# Antibody Fv design against an MGMT family protein

A loop leucine, contacted by both antibody chains, was the most distinctive residue of the site on this target, an MGMT family protein from Bacillota. Nearby lay a helix mixing acidic, polar and nonpolar side chains. All structures and outcomes here were computed, so changes in binding are predictions rather than measurements.

Target: MEPKNPSEPSFAQRVEEALLQVPPGRVVTYGGLALLAGRPRAARAVGMLMARNPYGELLPCHRVVSASGELSSRSFRQEQARRLRAEGVEVVDFHVDLSRYGWDGRSRS

Starting design: VH: EVQLVESGGGLIQPGGSLRLSCAASGLTLSNYYMHWVRQAPGKGLEWVSVLDLDDDTYYADSVKGRFTISRNNSKNTLYLQMNSLRAEDTAIYYCARGSATSFASWGQGTLVTVSS VL: DIQMTQSPSSVSASVGDRVTITCRASQGIKIFLAWYQQKPGKAPQLLIYAASNLYSGVPPRFSGSGSGTDFTLTITSLQPEDFASYYCQQRPSGSPATFGGGTKVEIK

Backbone model:
């Protein structure tokens, strides 16, 4: 009894596709990623998905930060900061200025 | 170190069944999208199936209805149940770990030969 | 299913040459295309994901470009270890994947 269209992407798949489009040198929040994936109030669900794959070798998970610009969990934030700095993002005390580096899903190249 | 090791290949008659296994070490399979990809001798790559993070499954049209992808989390092992085998199913079968869209880690493959 | 038309099927080239390989999707796939290298008797290895992102450890002489339906893999200054077969692969989320037919890069 599954009315779900099997060819439609799941929320997890939409989150991953949105994350893949975040360019180097920019960041997105958990809530921003939820919005881009079509469920704007699902920031917590995005956080749970990221926790399942915290190092995402095929996903730029390091580009995801909190609503305040704080880096992720304590266990990964050192590596996250390293990757962001390699892309030209200024990271100070595990914090990123969203006014400078935030990405909203439509950036002019 | 991450390793994926396929097993269960062999020689089987048309109409027969085989179950392939992909044992993983150095990672937890349920955290990744898991794929089967095959390659007939001397031919290109053909995607077979995926088990997505939500346990959704997708299959190539050539195997739909005959093959079933599954996972046993306690054994950290991916499976491909292959029924109603045909000569055109003859291939090396790889398991691969990936994202929703691409595949990074591959096993070395296990050969399935379907021949009378 | 989305079909991938990959060309050329083979190319003869010398060390130091620039090689380009193209893939065309039968319908739009945004950036959700990957490139793989395969040497004889070995499993494929990922080169490029999401059209243009270099996978970890892949030399910078490899690059990918394109979006929508038309995609290109470029190898600048071909090296001896680059003589192999190359495949593109598409998968937007929630769908089956497909590979291109492959391109064999051979020593001239």
């Amino acid at each position: 009894m599954e009315p779900k269209n099997p060819s439609e992407p799941s929320f997890a798949q939409r989150v991953e596709e949105a994350l893949l489009q975040v360019p180097p040198g920019r960041v997105v929040t958990y809530g921003g990623l939820a919005l881009l994936a079509g469920r704007p109030r699902a920031a917590r669900a995005v956080g749970m998905l990221m926790a399942r794959n915290p190092y995402g070798e095929l996903l730029p998970c390091h580009r995801v930060v909190s609503a305040s610009g704080e880096l992720s969990s304590r266990s990964f934030r050192q590596e996250q900061a390293r990757r962001l700095r390699a892309e030209g993002v200024e990271v100070v005390d595990f914090h990123v200025d969203l006014s400078r580096y935030g990405w909203d899903g439509r950036s002019r190249s | 170190e991450v390793q994926l090791v396929e097993s269960g290949g062999g020689l089987i008659q048309p109409g027969g069944s085989l179950r392939l296994s992909c044992a993983a070490s150095g990672l937890t399979l349920s955290n990744y999208y898991m794929h089967w990809v095959r390659q007939a001798p001397g031919k290109g790559l053909e995607w077979v199936s995926v088990l997505d993070l939500d346990d959704d499954t997708y299959y190539a049209d050539s195997v739909k209805g005959r093959f079933t992808i599954s996972r046993n989390n306690s054994k950290n092992t991916l499976y491909l149940q292959m029924n109603s085998l045909r000569a055109e199913d003859t291939a090396i079968y790889y398991c691969a770990r990936g994202s929703a869209t691409s595949f990074a880690s591959w096993g070395q493959g296990t050969l399935v030969t379907v021949s009378s | 299913d989305i079909q991938m038309t990959q060309s050329p099927s083979s190319v003869s080239a010398s060390v130091g040459d620039r090689v380009t390989i193209t893939c065309r999707a039968s319908q739009g796939i945004k950036i959700f295309l990957a490139w793989y290298q395969q040497k004889p008797g070995k499993a494929p290895q990922l080169l490029i994901y999401a059209a243009s992102n270099l996978y970890s450890g892949v030399p910078p002489r490899f690059s990918g470009s394109g979006s929508g339906t038309d995609f290109t893999l470029t190898i600048t200054s071909l090296q001896p270890e680059d003589f192999a077969s190359y495949y593109c692969q598409q998968r937007p989320s929630g769908s089956p994947a497909t590979f291109g037919g492959g391109t064999k890069v051979e020593i001239k």

H: and L: mark the binder's heavy and light chains, and unprefixed residues belong to the target. Numbering is sequential along each chain, without an antibody scheme. The starting design served as the first lead.

1. H:p.Tyr33Trp/L:p.Tyr49Arg matched the starting design in silico and was not kept. In CDR-H1, H:Tyr33 had rested against Gln13 and Glu16 and hydrogen-bonded to the latter. Tryptophan lay against Ala12 and Gln13, while H:Ser99 and H:Thr101 took over bonding to Glu16. In the framework, arginine exchanged the packing of L:Tyr49 against Leu20 and Leu58 for a hydrogen bond to the Leu58 backbone. Gains and losses may have cancelled.

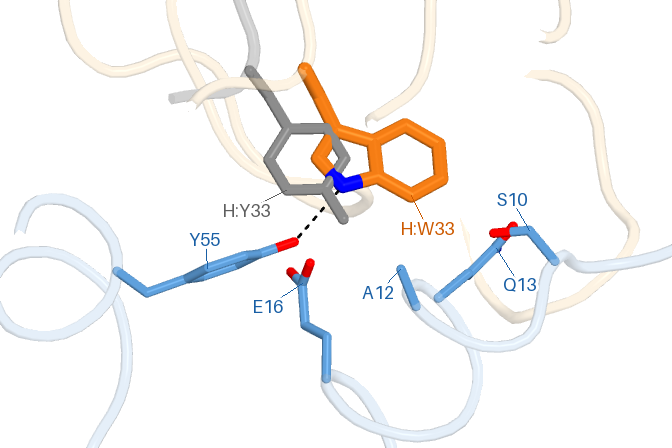
H:p.Tyr33Trp near Ala12, Gln13 and Glu16, with the old side chain gray, the new one orange and target residues blue. Here and below, any dashes link polar atoms that lie close in one sampled model; the text goes by what most predictions agree on, which may be fewer bonds.

2. H:p.Tyr58Leu/L:p.Ser93Gly outperformed the starting design in silico and became the current lead. Leucine in CDR-H2 gave up the tyrosine's packing and hydrogen bond with Pro6. Glycine in CDR-L3 kept a backbone hydrogen bond to Glu17 but shed the serine's other contacts with Gln13 and Glu17. Although H:Ala100 gained contact with Gln13, the changes were mostly losses and did not explain the improvement. Neither mutation was tested alone.

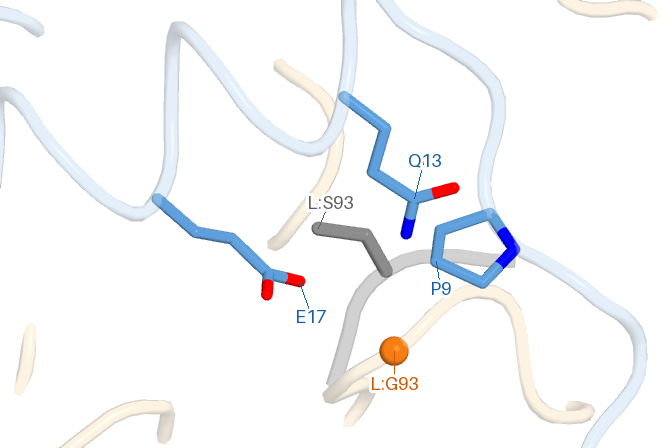
L:p.Ser93Gly beside Pro9, Gln13 and Glu17.

3. L:p.Ile31Gly/L:p.Tyr55Trp underperformed the current lead in silico. Glycine removed the CDR-L1 isoleucine's contacts with Leu20 and Gln21. In CDR-L2, tryptophan lay against Glu57 and Leu58 but lacked the tyrosine's hydrogen bond to Glu57. Either loss could have been responsible.

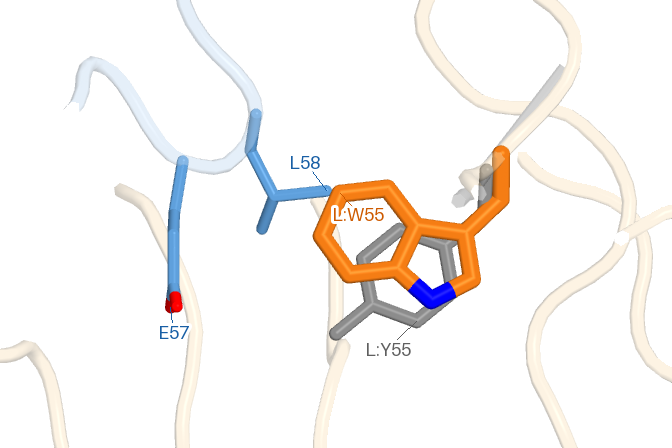
L:p.Tyr55Trp with Glu57 and Leu58.

4. L:p.Gly94Gln underperformed by a wide margin. This CDR-L3 glycine had only grazed Ser7, Pro9 and Gln13, whereas glutamine pressed against Pro6, Pro9 and Gln13 and hydrogen-bonded to Gln13. The added contacts did not account for the drop. The loop may need glycine's small size or backbone freedom.

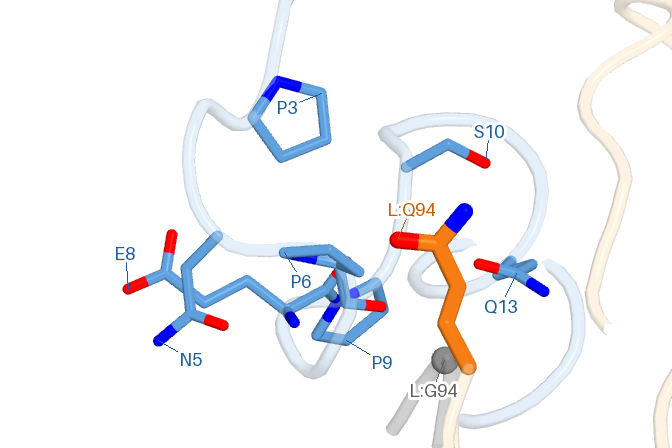
L:p.Gly94Gln among target residues including Pro6, Pro9 and Gln13.

5. With H:p.Ser30Asp/L:p.Tyr49Phe, the candidate ran level with the current lead, which stayed in place. The CDR-H1 hydrogen bond to Arg52 came from the binder's backbone and survived the change of side chain. Phenylalanine covered Leu20 and Leu58 as L:Tyr49 had, suggesting that the hydroxyl was dispensable.

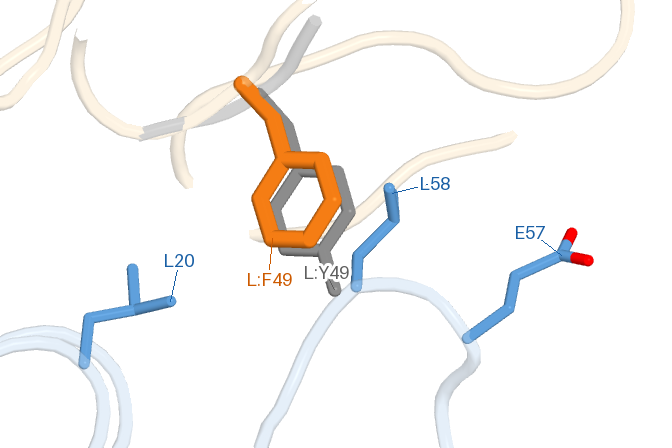
L:p.Tyr49Phe near Leu20, Glu57 and Leu58.

6. The candidate carrying L:p.Tyr55Lys/L:p.Gly94Thr underperformed in silico. Lysine lost the tyrosine's contact with Leu58 and hydrogen bond to Glu57, and hardly reached that glutamate despite its opposite charge. Threonine added a hydrogen bond to the Ser7 backbone, where glycine had made only faint contact. Losing the ring, the glycine or both may have caused the decline.

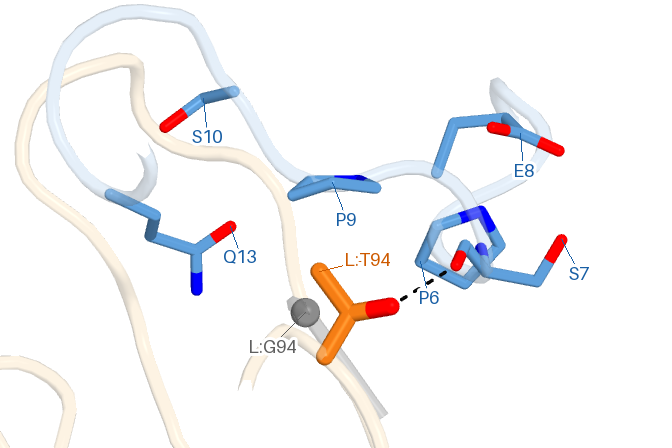
L:p.Gly94Thr alongside the Pro6 to Ser10 stretch and Gln13.

7. L:p.Arg91Asn heavily underperformed the current lead. The CDR-L3 arginine had only brushed Gln13 and Glu17, so its direct contacts offered little explanation. It may have supported the loop or complemented the acidic helix at a distance, but the mutant could not be placed reliably, leaving the cause uncertain.

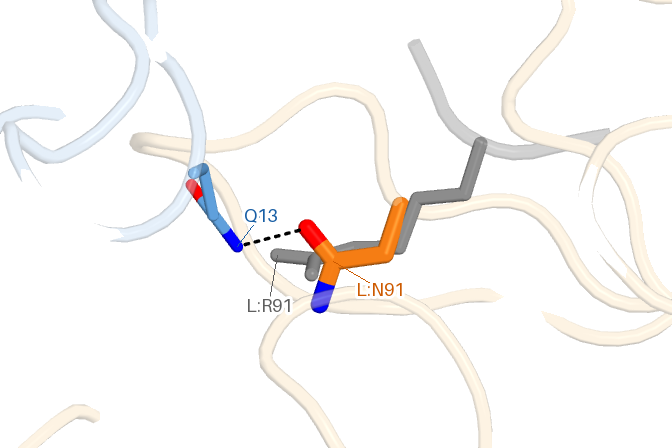
L:p.Arg91Asn shown with Gln13.

8. H:p.Ser99Val outperformed the current lead in silico and was carried forward. Serine in CDR-H3 had contacted Leu58, and valine spanned both Glu57 and Leu58. A branched, nonpolar side chain plausibly suited the leucine and the glutamate's carbon stem better. Elsewhere, H:Asp52 formed a salt bridge with Lys4, and H:Asp56 settled against that lysine. H:Ala100 left Gln13 and traded its backbone hydrogen bond to Glu16 for packing.

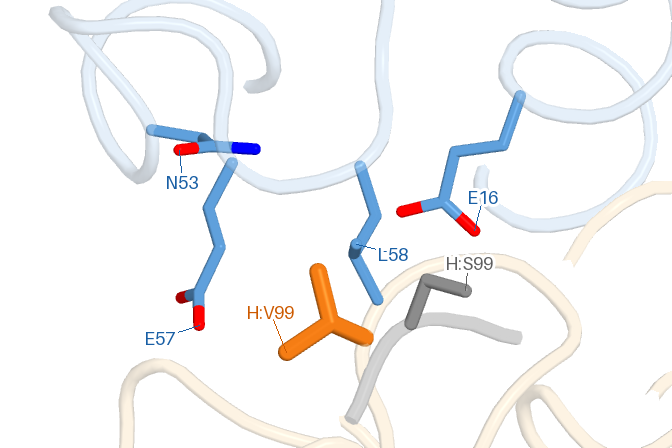
H:p.Ser99Val with Glu16, Asn53, Glu57 and Leu58.

9. L:p.Phe32Ile underperformed the new lead. The CDR-L1 phenylalanine had stretched across Glu17, Leu20 and Gln21, and isoleucine no longer reached Gln21. H:Asp56 also lost its packing with Lys4, and L:Gly94 its backbone hydrogen bond to Gln13. A broad, flat ring probably covered this helix face better.

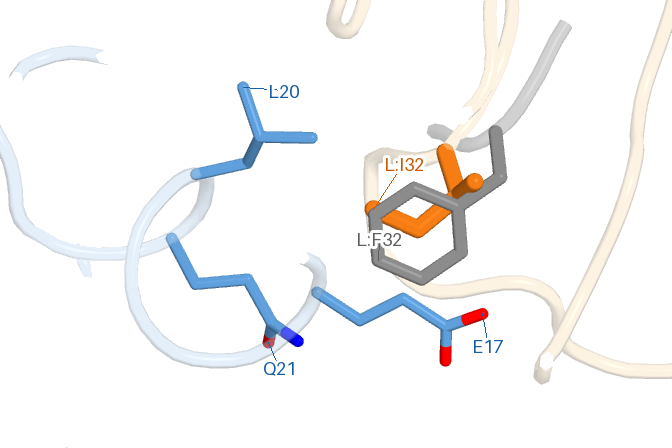
L:p.Phe32Ile beside Glu17, Leu20 and Gln21.

10. H:p.Leu53Ile/L:p.Phe32Tyr underperformed in silico. Isoleucine in CDR-H2 met Arg52 as leucine had. Tyrosine still lay on Glu17 and Leu20 and bonded to the Glu17 backbone, but replaced packing against Gln21 with a hydrogen bond. The heavy-chain contacts with Lys4 disappeared. The new bonds may not have repaid the cost of removing water from the hydroxyl, though the isoleucine could also have contributed.

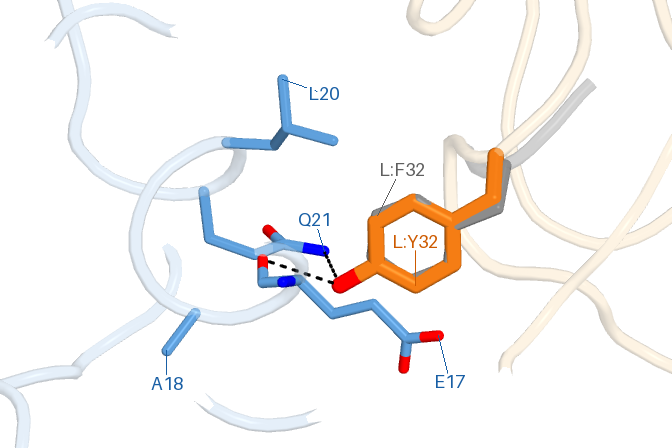
L:p.Phe32Tyr near Glu17, Ala18, Leu20 and Gln21.

11. Combining L:p.Phe32Ala/L:p.Tyr55Gln gave a candidate that underperformed the current lead. Alanine made no lasting contact where phenylalanine had covered Glu17, Leu20 and Gln21. Glutamine merely skimmed Leu58, on which the tyrosine had rested. Lost aromatic packing was the likely cause, with each mutation's share unresolved.

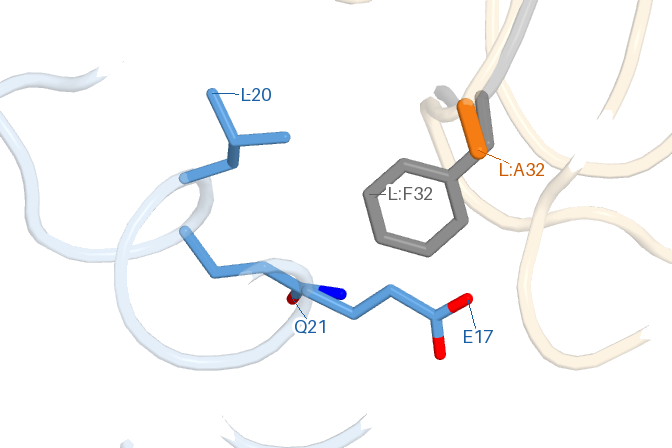
L:p.Phe32Ala with Glu17, Leu20 and Gln21.

12. L:p.Pro92Arg outperformed the current lead in silico and was retained. The proline's backbone had hydrogen-bonded to Gln13, whereas arginine made only glancing contact with Glu17. H:Thr101 gained packing against Glu17, while the H:Asp52 salt bridge to Lys4 and the L:Gly94 bond to Gln13 were lost. These contacts did not clearly explain the gain. Positive charge near the acidic helix, or a CDR-L3 freed from proline's constraint, may have helped.

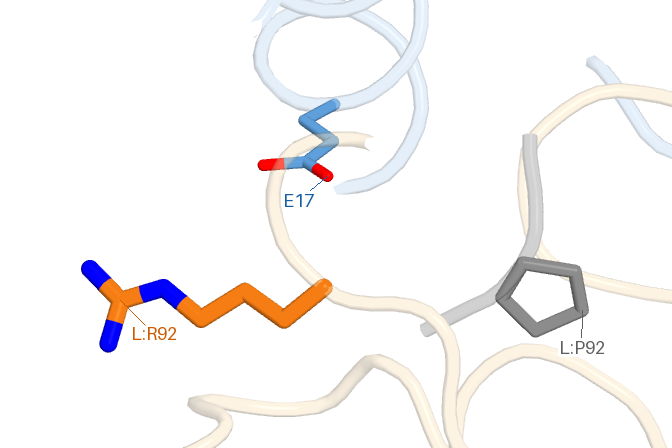
L:p.Pro92Arg near Glu17, with the old binder superimposed on the new pose.

13. H:p.Tyr32Phe made no appreciable difference in silico and was not adopted. Both rings sat at the fringe of Glu57, so the hydroxyl on this CDR-H1 residue probably contributed little.

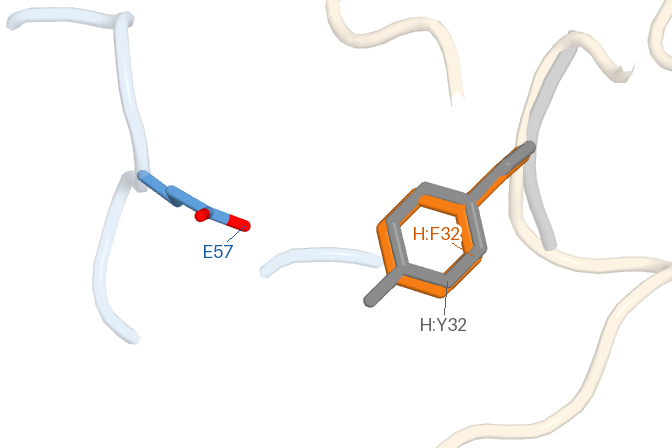
H:p.Tyr32Phe shown with Glu57.

14. H:p.Tyr33His performed on a par with the current lead, and the tyrosine stayed. Histidine preserved the packing and hydrogen bond with Glu16 but lost contact with Gln13. Meanwhile, H:Asp52 bonded to Gln13 and H:Asp54 to Ser10, and H:Thr101 left Glu17. As with tryptophan earlier, neighboring residues may have compensated.

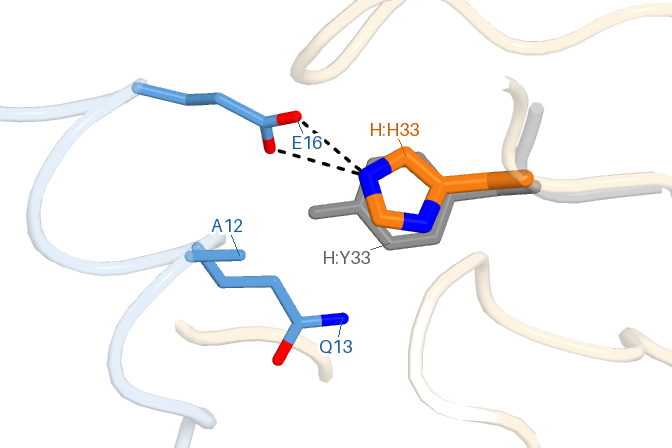
H:p.Tyr33His beside Ala12, Gln13 and Glu16.

15. H:p.Val99Thr underperformed in silico. Threonine contacted Leu58 and Leu59 instead of Glu57 and Leu58, and H:Ala100 shifted from Glu16 and Leu59 to Gln13. Threonine resembles valine in shape but carries a hydroxyl, as the original serine did, which suggested a preference for a nonpolar side chain here.

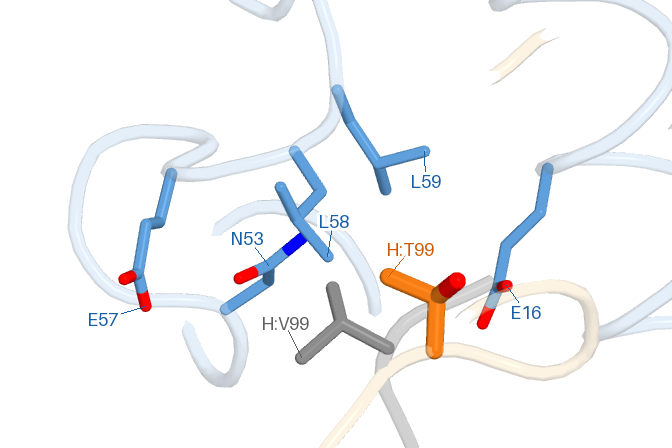
H:p.Val99Thr among target residues including Glu57, Leu58 and Leu59.

The best design was candidate 12, carrying H:p.Tyr58Leu/H:p.Ser99Val/L:p.Pro92Arg/L:p.Ser93Gly. It far outperformed the starting design in silico, and its interface was predicted with confidence.

Final design: VH: EVQLVESGGGLIQPGGSLRLSCAASGLTLSNYYMHWVRQAPGKGLEWVSVLDLDDDTLYADSVKGRFTISRNNSKNTLYLQMNSLRAEDTAIYYCARGVATSFASWGQGTLVTVSS VL: DIQMTQSPSSVSASVGDRVTITCRASQGIKIFLAWYQQKPGKAPQLLIYAASNLYSGVPPRFSGSGSGTDFTLTITSLQPEDFASYYCQQRRGGSPATFGGGTKVEIK

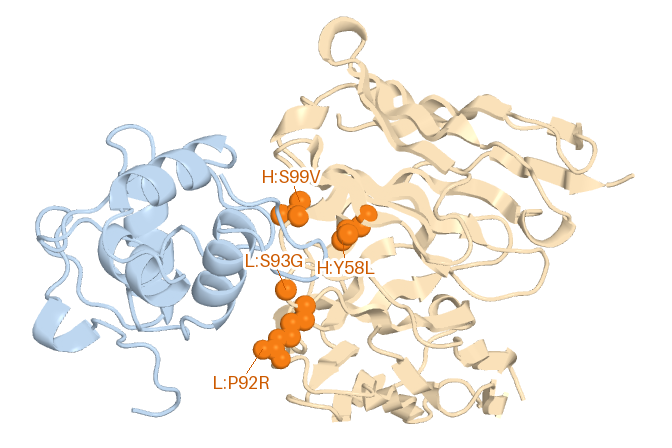
The whole final complex, with the target pale blue, the binder pale orange and side chains that differ from the start as orange spheres.

The predictions favored a binder that surrounded Leu58 with nonpolar and aromatic side chains, supplied by H:Val99, H:Ala104, L:Leu46, L:Tyr49 and L:Tyr55, while H:Arg97 formed a salt bridge with Glu57. On the helix, L:Phe32 covered Glu17, Leu20 and Gln21, supported by L:Ile31 and H:Thr101, and H:Tyr33 and H:Ala100 met Glu16. Further out, H:Asp56 paired with Lys4. The preferred CDR-L3 held L:Arg91, L:Arg92, L:Gly93 and L:Gly94, reaching Glu17 through the backbone of L:Gly93.

Other rings were tolerated in place of H:Tyr32, H:Tyr33 and L:Tyr49. The predictions disfavored a hydroxyl-bearing replacement for H:Val99, a smaller side chain for L:Phe32, asparagine for L:Arg91 and added bulk at L:Gly94. Replacing L:Tyr55 or giving L:Phe32 a hydroxyl also fared poorly, though only in paired mutations. Extra hydrogen bonds alone were no dependable route to better predicted binding.